Side-chain changes in a minibinder against small ubiquitin-related modifier

A lysine on an exposed β-strand is the most distinctive residue of this site on the metazoan small ubiquitin-related modifier (SUMO). It offers a binder a charged tip, a hydrocarbon stem and backbone groups free for strand pairing. Beside its strand runs a helix bearing another lysine and an arginine. All structures and binding effects described here were computed, and experiments would be needed to confirm them.

Target sequence: MAEEKKSDEHINLKVTGQDGSVVHFKIKKNTPLRKLMSAYCERTGVKMGSMRFRFDGQPINETDTPSQLDMEDGDAIDVFQQQTGGHFKYFMKS

Starting minibinder, 71 residues: NYFLQATLNYYLDYLYYLHPYLTRREFERAARRVRRRLRRIFRRYGYDFDMVVDYDENGNPDLITSYPRLP

A model of the two together, with the target as the first chain:
């Protein structure tokens, strides 16, 4: 049962890398976040499966929407490269 | 840089608000003008700039990606 939706509202989101890099997105609140994650990876030249995206410390699933996660205008998504236990350089040049 | 961020947000809000009142062709023209203007503004501050609009299956814009790069 869908009680309350803001299906056509747009919000600003930022995706912040561990190196302080930022990509800006303006997205409708009912758009699956896989589109944002895919756009990020395409523009930065990284593989989708090599990155983890988190909001409020929680992993983002491909089918989540900004409204389902209660995202607000100006919120930040954090992105990390998957690694087994050390520093790994996060760059847009891969 | 607050000025560049505010300017970017202003123009993207403008595009989203205008979308329902424009044909697809008119919207794409408006988006190209916005991209060109933002590119000029960002270049004055030493940044490269690009902007890509993505659409849903009904042809409505649902994601705008902007990437100002530092020199």
């Amino acid at each position: 049962m869908a009680e309350e939706k803001k299906s056509d509202e747009h919000i600003n989101l930022k995706v912040t890398g561990q190196d302080g890099s930022v990509v800006h997105f303006k997205i409708k609140k009912n758009t699956p976040l896989r589109k944002l994650m895919s756009a990020y990876c395409e523009r930065t030249g990284v593989k989708m499966g090599s990155m983890r995206f988190r909001f409020d410390g929680q992993p983002i699933n491909e089918t989540d929407t900004p409204s389902q996660l209660d995202m607000e205008d100006g919120d930040a998504i954090d992105v990390f490269q998957q690694q087994t236990g050390g520093h790994f350089k996060y760059f847009m040049k891969s | 840089n607050y000025f560049l961020q505010a300017t970017l947000n202003y123009y993207l809000d403008y595009l989203y608000y205008l979308h329902p009142y424009l044909t697809r062709r008119e919207f794409e023209r408006a988006a190209r003008r916005v991209r060109r203007r933002l590119r000029r503004i960002f270049r004055r501050y030493g940044y490269d700039f690009d902007m890509v609009v993505d659409y849903d299956e009904n042809g409505n814009p649902d994601l705008i990606t902007s990437y100002p790069r530092l020199p």

In the starting model, Asn9, Leu12, Asp13 and Tyr16 of the binder's first helix gathered around that lysine, target Lys26. The binder's second strand paired with the target backbone through Asp62, Ile64 and Ser66, while its first strand approached Lys35 and Arg43 of the target helix. Each mutant was compared with the best design up to that point, called the template.

1. N9S, in the binder's first helix, was predicted to destabilize the complex. Asn9 had hydrogen-bonded to both Asn12 and Lys26 of the target, and the mutant could not be placed reliably. Serine is polar too, but it is shorter and probably could not span both partners as the amide did.

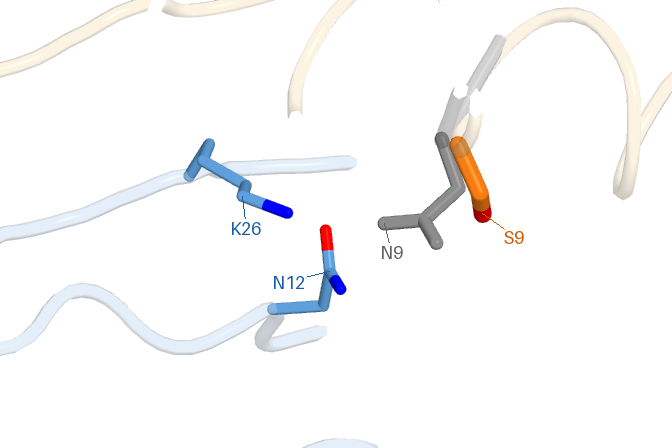
N9S overlaid on the template's pose near target Asn12 and Lys26, with the old side chain gray, the new one orange and target residues blue. Only one of the repeated predictions is pictured each time, with dashes for its possible hydrogen bonds; the text counts only contacts that most of the models share.

2. D13H, one turn further along the helix, ranked worse than the template. Asp13 had formed a salt bridge with target Lys26, whereas histidine gave no dependable binding arrangement. A mostly neutral imidazole is presumably a poor substitute for a carboxylate beside a lysine.

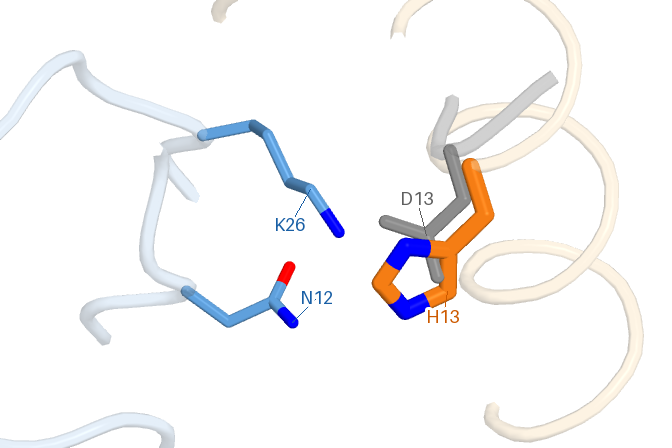
D13H overlaid on the template's pose, with target Asn12 and Lys26.

3. With D13Y, predicted affinity fell. Tyrosine removed the charge that had paired with target Lys26, and the binder's position became uncertain. Although an aromatic ring can lie along a lysine stem, it apparently did not compensate here. The starting design remained the template.

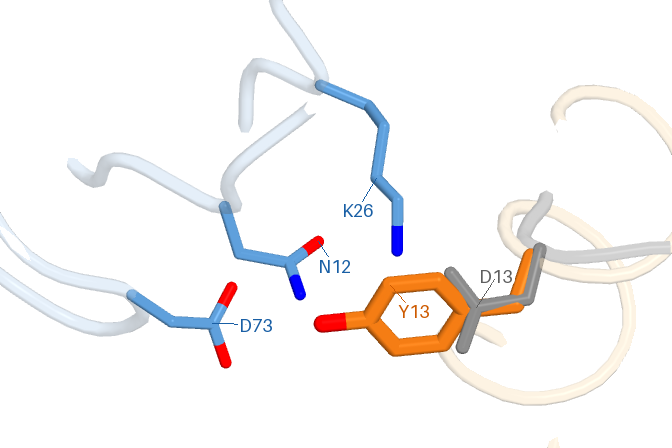
D13Y overlaid on the template's pose, with target Asn12, Lys26 and Asp73.

4. Q5E, near the start of the first helix, came out far ahead in the prediction. Gln5 had made no steady contact, but Glu5 formed a salt bridge with target Lys26 and a hydrogen bond to target Asn12, and the pose shifted. Binder Leu8 moved from His24 to Lys26, Tyr16 gained a hydrogen bond to His10, and the backbone of Asp48 gained one to Arg43. Meanwhile, binder Asn9 lost its bond to Asn12 and Asp13 its salt bridge to Lys26. The benefit may therefore have come from the whole rearrangement as much as from the new ion pair. This mutant became the template.

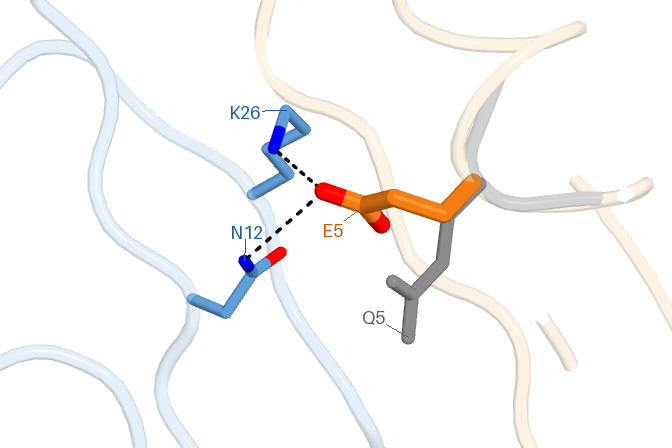
Q5E with target Asn12 and Lys26, the old binder overlaid on the new pose.

5. D62E, in the second strand, was predicted to destabilize the complex severely. Asp62 had rested against target Thr31, hydrogen-bonded to it and formed a salt bridge with Lys35. Glutamate kept the charge, yet no reliable pose emerged, suggesting that one extra methylene carried the carboxylate beyond the position that served both partners.

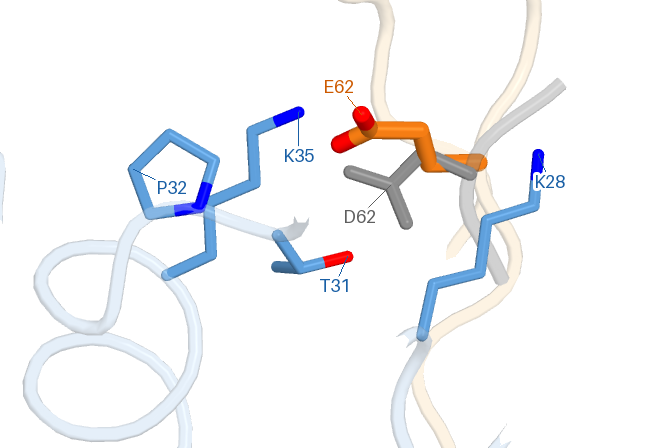
D62E overlaid on the template's pose, with target Lys28, Thr31, Pro32 and Lys35.

6. Computed binding went down sharply with D50Q, in the first strand. Asp50 had only grazed target Arg43, yet the glutamine mutant could not be positioned with confidence. So slight a contact does not explain the loss, although a negative charge near the arginine may have helped without forming a salt bridge.

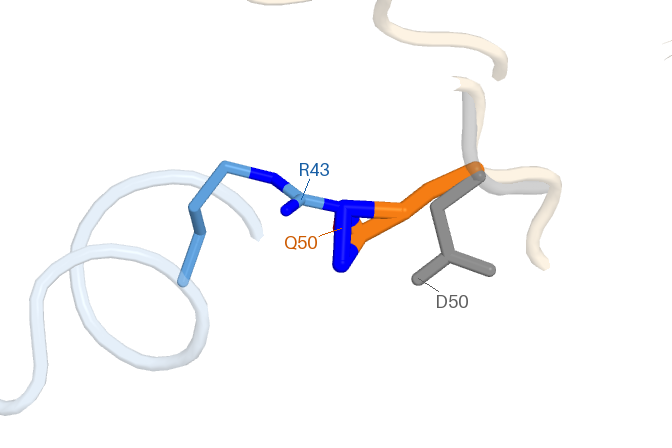
D50Q shown with target Arg43.

7. D54E, further along the first strand, ranked far worse. Asp54 had lain against target Lys35 and formed a salt bridge with it, while the longer acid left the docking uncertain. As at position 62, charge alone was insufficient, and the short reach of aspartate seemed to suit this lysine.

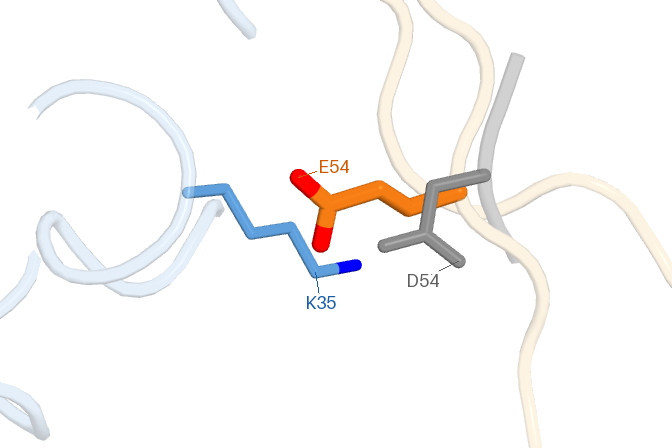
D54E overlaid on the template's pose, with target Lys35.

8. F49E came out far behind in the prediction. Phe49, in the first strand, had made only marginal contact with target Arg43, and an acid in its place yielded no trustworthy complex despite the nearby positive charge. The contacts do not account for this; the ring may have been supporting the binder's own fold.

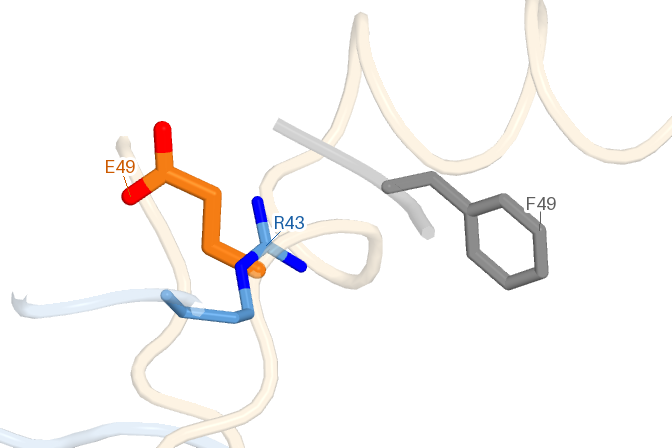
F49E overlaid on the template's pose, with target Arg43.

9. Predicted affinity fell steeply with D50A. Alanine made no steady target contact where the aspartate had brushed Arg43. The effect spread to other binder residues, as the Asp48 backbone and both the backbone and side chain of Ser66 lost their hydrogen bonds to that arginine. Asp50 may thus have helped hold Arg43 where these groups could reach it.

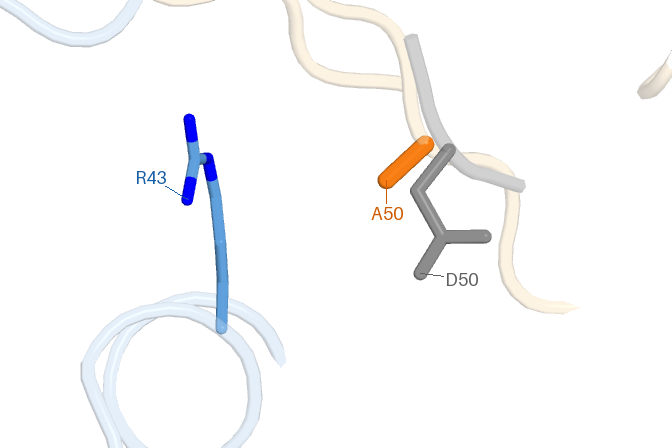
D50A shown with target Arg43.

10. D50Y ranked far worse than the template. With a large ring replacing the acid at the fringe of target Arg43, the model settled on no credible pose. Small, amide and aromatic replacements had now all fared badly, pointing to the lost carboxylate, more than side-chain size, as the likely common cause.

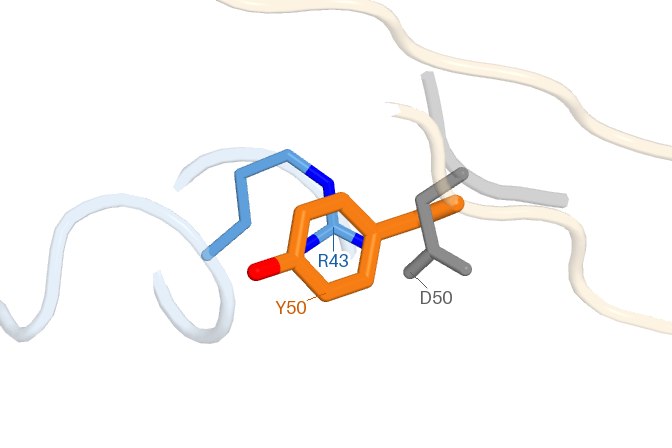
D50Y shown with target Arg43.

11. L63D, in the second strand, was predicted to destabilize the complex greatly. In the template, Leu63 touched target His10, Lys26 and Ile27 only lightly, and the aspartate mutant had no well-defined placement. Those light contacts explain little, but aspartate favors strands poorly and is costly to bury, so it may have disturbed the pairing strand or the binder's core.

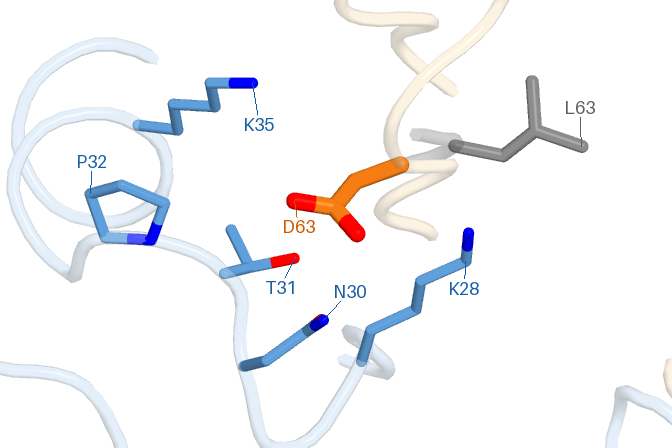
L63D overlaid on the template's pose, with target Lys28, Asn30, Thr31, Pro32 and Lys35.

12. With D13T, computed binding dropped markedly. Since the shift in pose, binder Asp13 had hydrogen-bonded to the side chain and backbone of target Ser7, and threonine gave no reliable complex. All three replacements at this position removed the carboxylate, which seemed useful with either Lys26 or Ser7 as its partner. Threonine's β-branch may also have strained the helix.

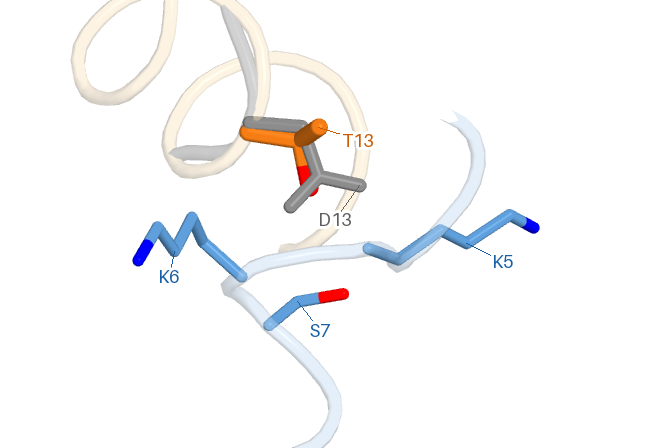
D13T overlaid on the template's pose, with target Lys5, Lys6 and Ser7.

13. Y16Q, in the first helix, finished far behind in the prediction. Tyr16 had lain against target Lys6, His10 and Lys28 and hydrogen-bonded to His10; with glutamine, the binder could not be docked convincingly. An amide can still form hydrogen bonds, so the likelier loss was the broad ring surface against the histidine and the lysine stems.

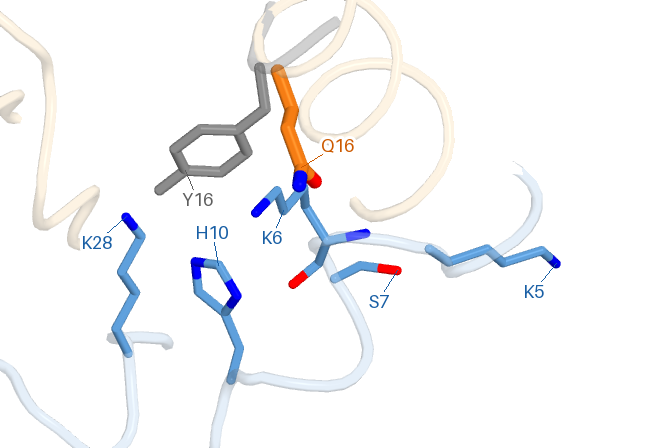
Y16Q overlaid on the template's pose, with target Lys5, Lys6, Ser7, His10 and Lys28.

14. P68E, at the end of the second strand, was predicted to stabilize the complex substantially. Pro68 had sat against target Val23 and Arg43. Glutamate preserved both contacts and added a salt bridge to Arg43, its methylenes plausibly standing in for the proline ring while its tip met the guanidinium. This mutant, carrying both Q5E and P68E, became the template.

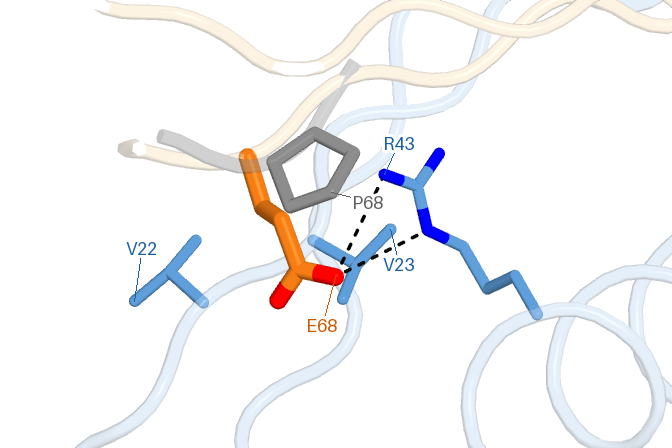
P68E shown with target Val22, Val23 and Arg43.

15. S66W, in the same strand, ranked far worse. Ser66 had nestled against target Phe25 and hydrogen-bonded to Arg43 through both backbone and side chain. Tryptophan instead lay against target His24 and paired with its backbone, and the pose shifted. Binder Glu5 lost its bonds to Asn12 and Lys26, and Leu8 left Lys26. Asp13 regained its salt bridge to Lys26, and the Asp62 backbone bonded to Lys28 and Thr31, much as in the starting model. The indole was probably too large for the serine's place and pushed the strand back toward its earlier register.

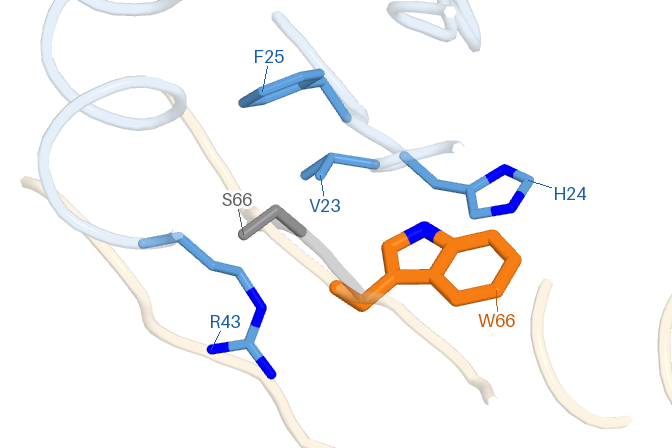
S66W shown with target Val23, His24, Phe25 and Arg43.

16. L8Q, in the first helix, left predicted affinity essentially unchanged. Glutamine lay against target Lys26 as leucine had, suggesting that this contact did not require a fully nonpolar side chain. The template was kept.

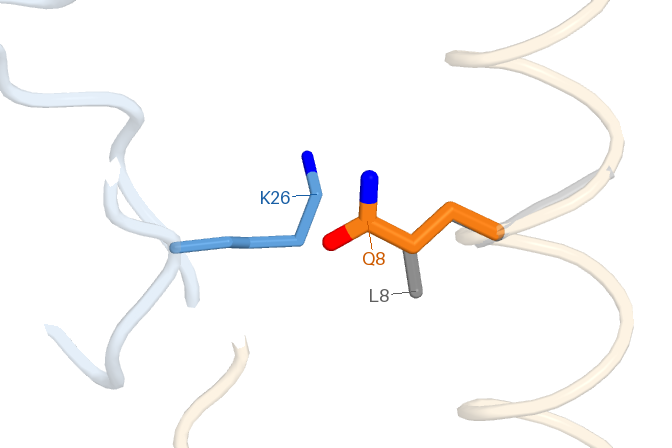
L8Q shown with target Lys26.

17. E5Q, which restored the original residue, ranked about level with the template and was not adopted. Glu5 had hydrogen-bonded to target Asn12 and formed a salt bridge with Lys26. Gln5 retained only a hydrogen bond to Lys26, and binder Leu12 lost contact with that lysine. The contrast with mutant 4 suggests that, once Glu68 was present, the complex depended much less on an acid at position 5.

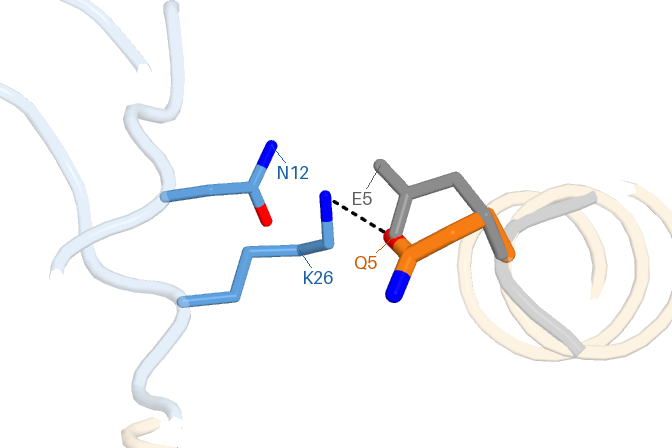
E5Q shown with target Asn12 and Lys26.

18. E5K made no appreciable difference to computed binding. The bonds from Glu5 to target Asn12 and Lys26 disappeared, and the lysine made no steady target contact. Its flexible chain may simply have turned toward solvent, avoiding the like charge. Glutamate stayed in the template.

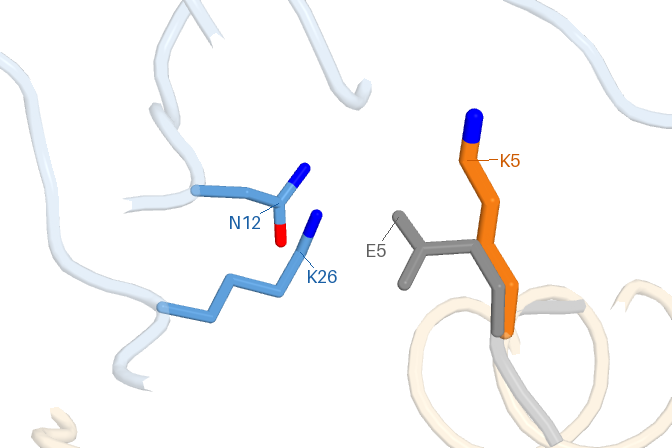
E5K shown with target Asn12 and Lys26.

19. L8I came out roughly even in the prediction. Isoleucine kept leucine's contact with target Lys26, although binder Glu5 lost its hydrogen bond to target Asn12. Together with L8Q, this implied some freedom of shape and polarity at position 8. The template was again retained.

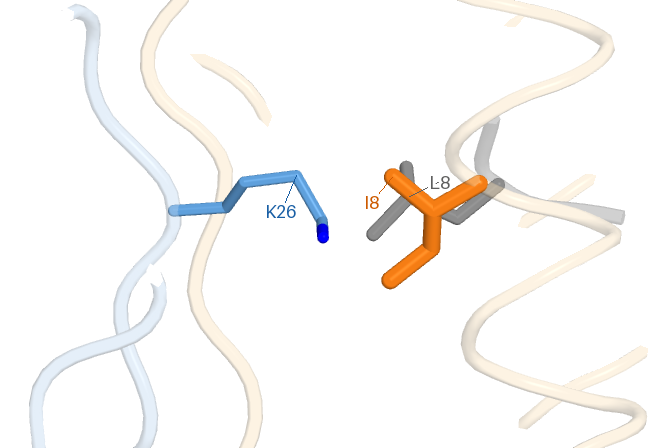
L8I shown with target Lys26.

The best design overall was mutant 14, which combined Q5E and P68E. It ranked far better than the starting design, and its interface was predicted with confidence.

Final sequence: NYFLEATLNYYLDYLYYLHPYLTRREFERAARRVRRRLRRIFRRYGYDFDMVVDYDENGNPDLITSYERLP

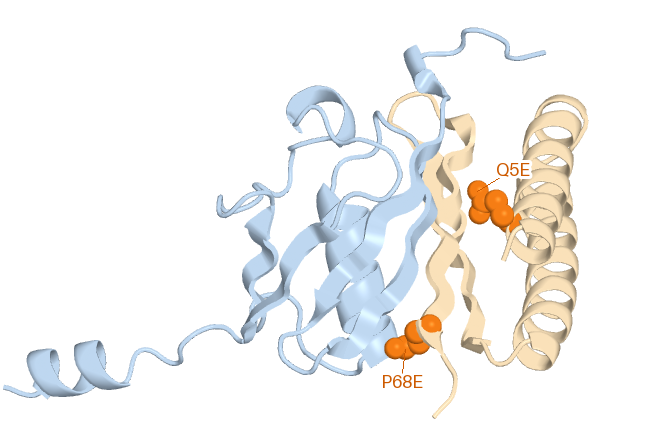
The whole final complex, with the target pale blue, the binder pale orange and the side chains changed by Q5E and P68E as orange spheres.

For this target, the predictions favored a binder that extends the β-sheet and places acids around the basic residues beside it. In the final model, binder Thr65 and Tyr67 paired with the backbones of target Lys26 and His24, and Ile64 supplied a hydrophobic side chain against Phe25, Ile27 and Lys35, although these three binder positions were never varied. Target Lys35 was best served by short aspartates at binder positions 54 and 62. Around target Arg43, which also formed a salt bridge with binder Asp48, the predictions favored glutamate at 68, aspartate at 50 and a small serine at 66.

On the binder's helix, they favored tyrosine at 16 against target His10 and Lys28, aspartate at 13 and, as tested in the starting pose, asparagine at 9. Glutamate at 5 gave a large predicted gain at first but was replaceable once Glu68 was present, and position 8 accepted leucine, isoleucine or glutamine. The changes to avoid, by these predictions, were lengthening the aspartates at Lys35, removing the acids at 13 or 50, losing the ring at 16, crowding position 66, and putting acids in place of Phe49 or Leu63, which mattered more than their slight target contacts suggested.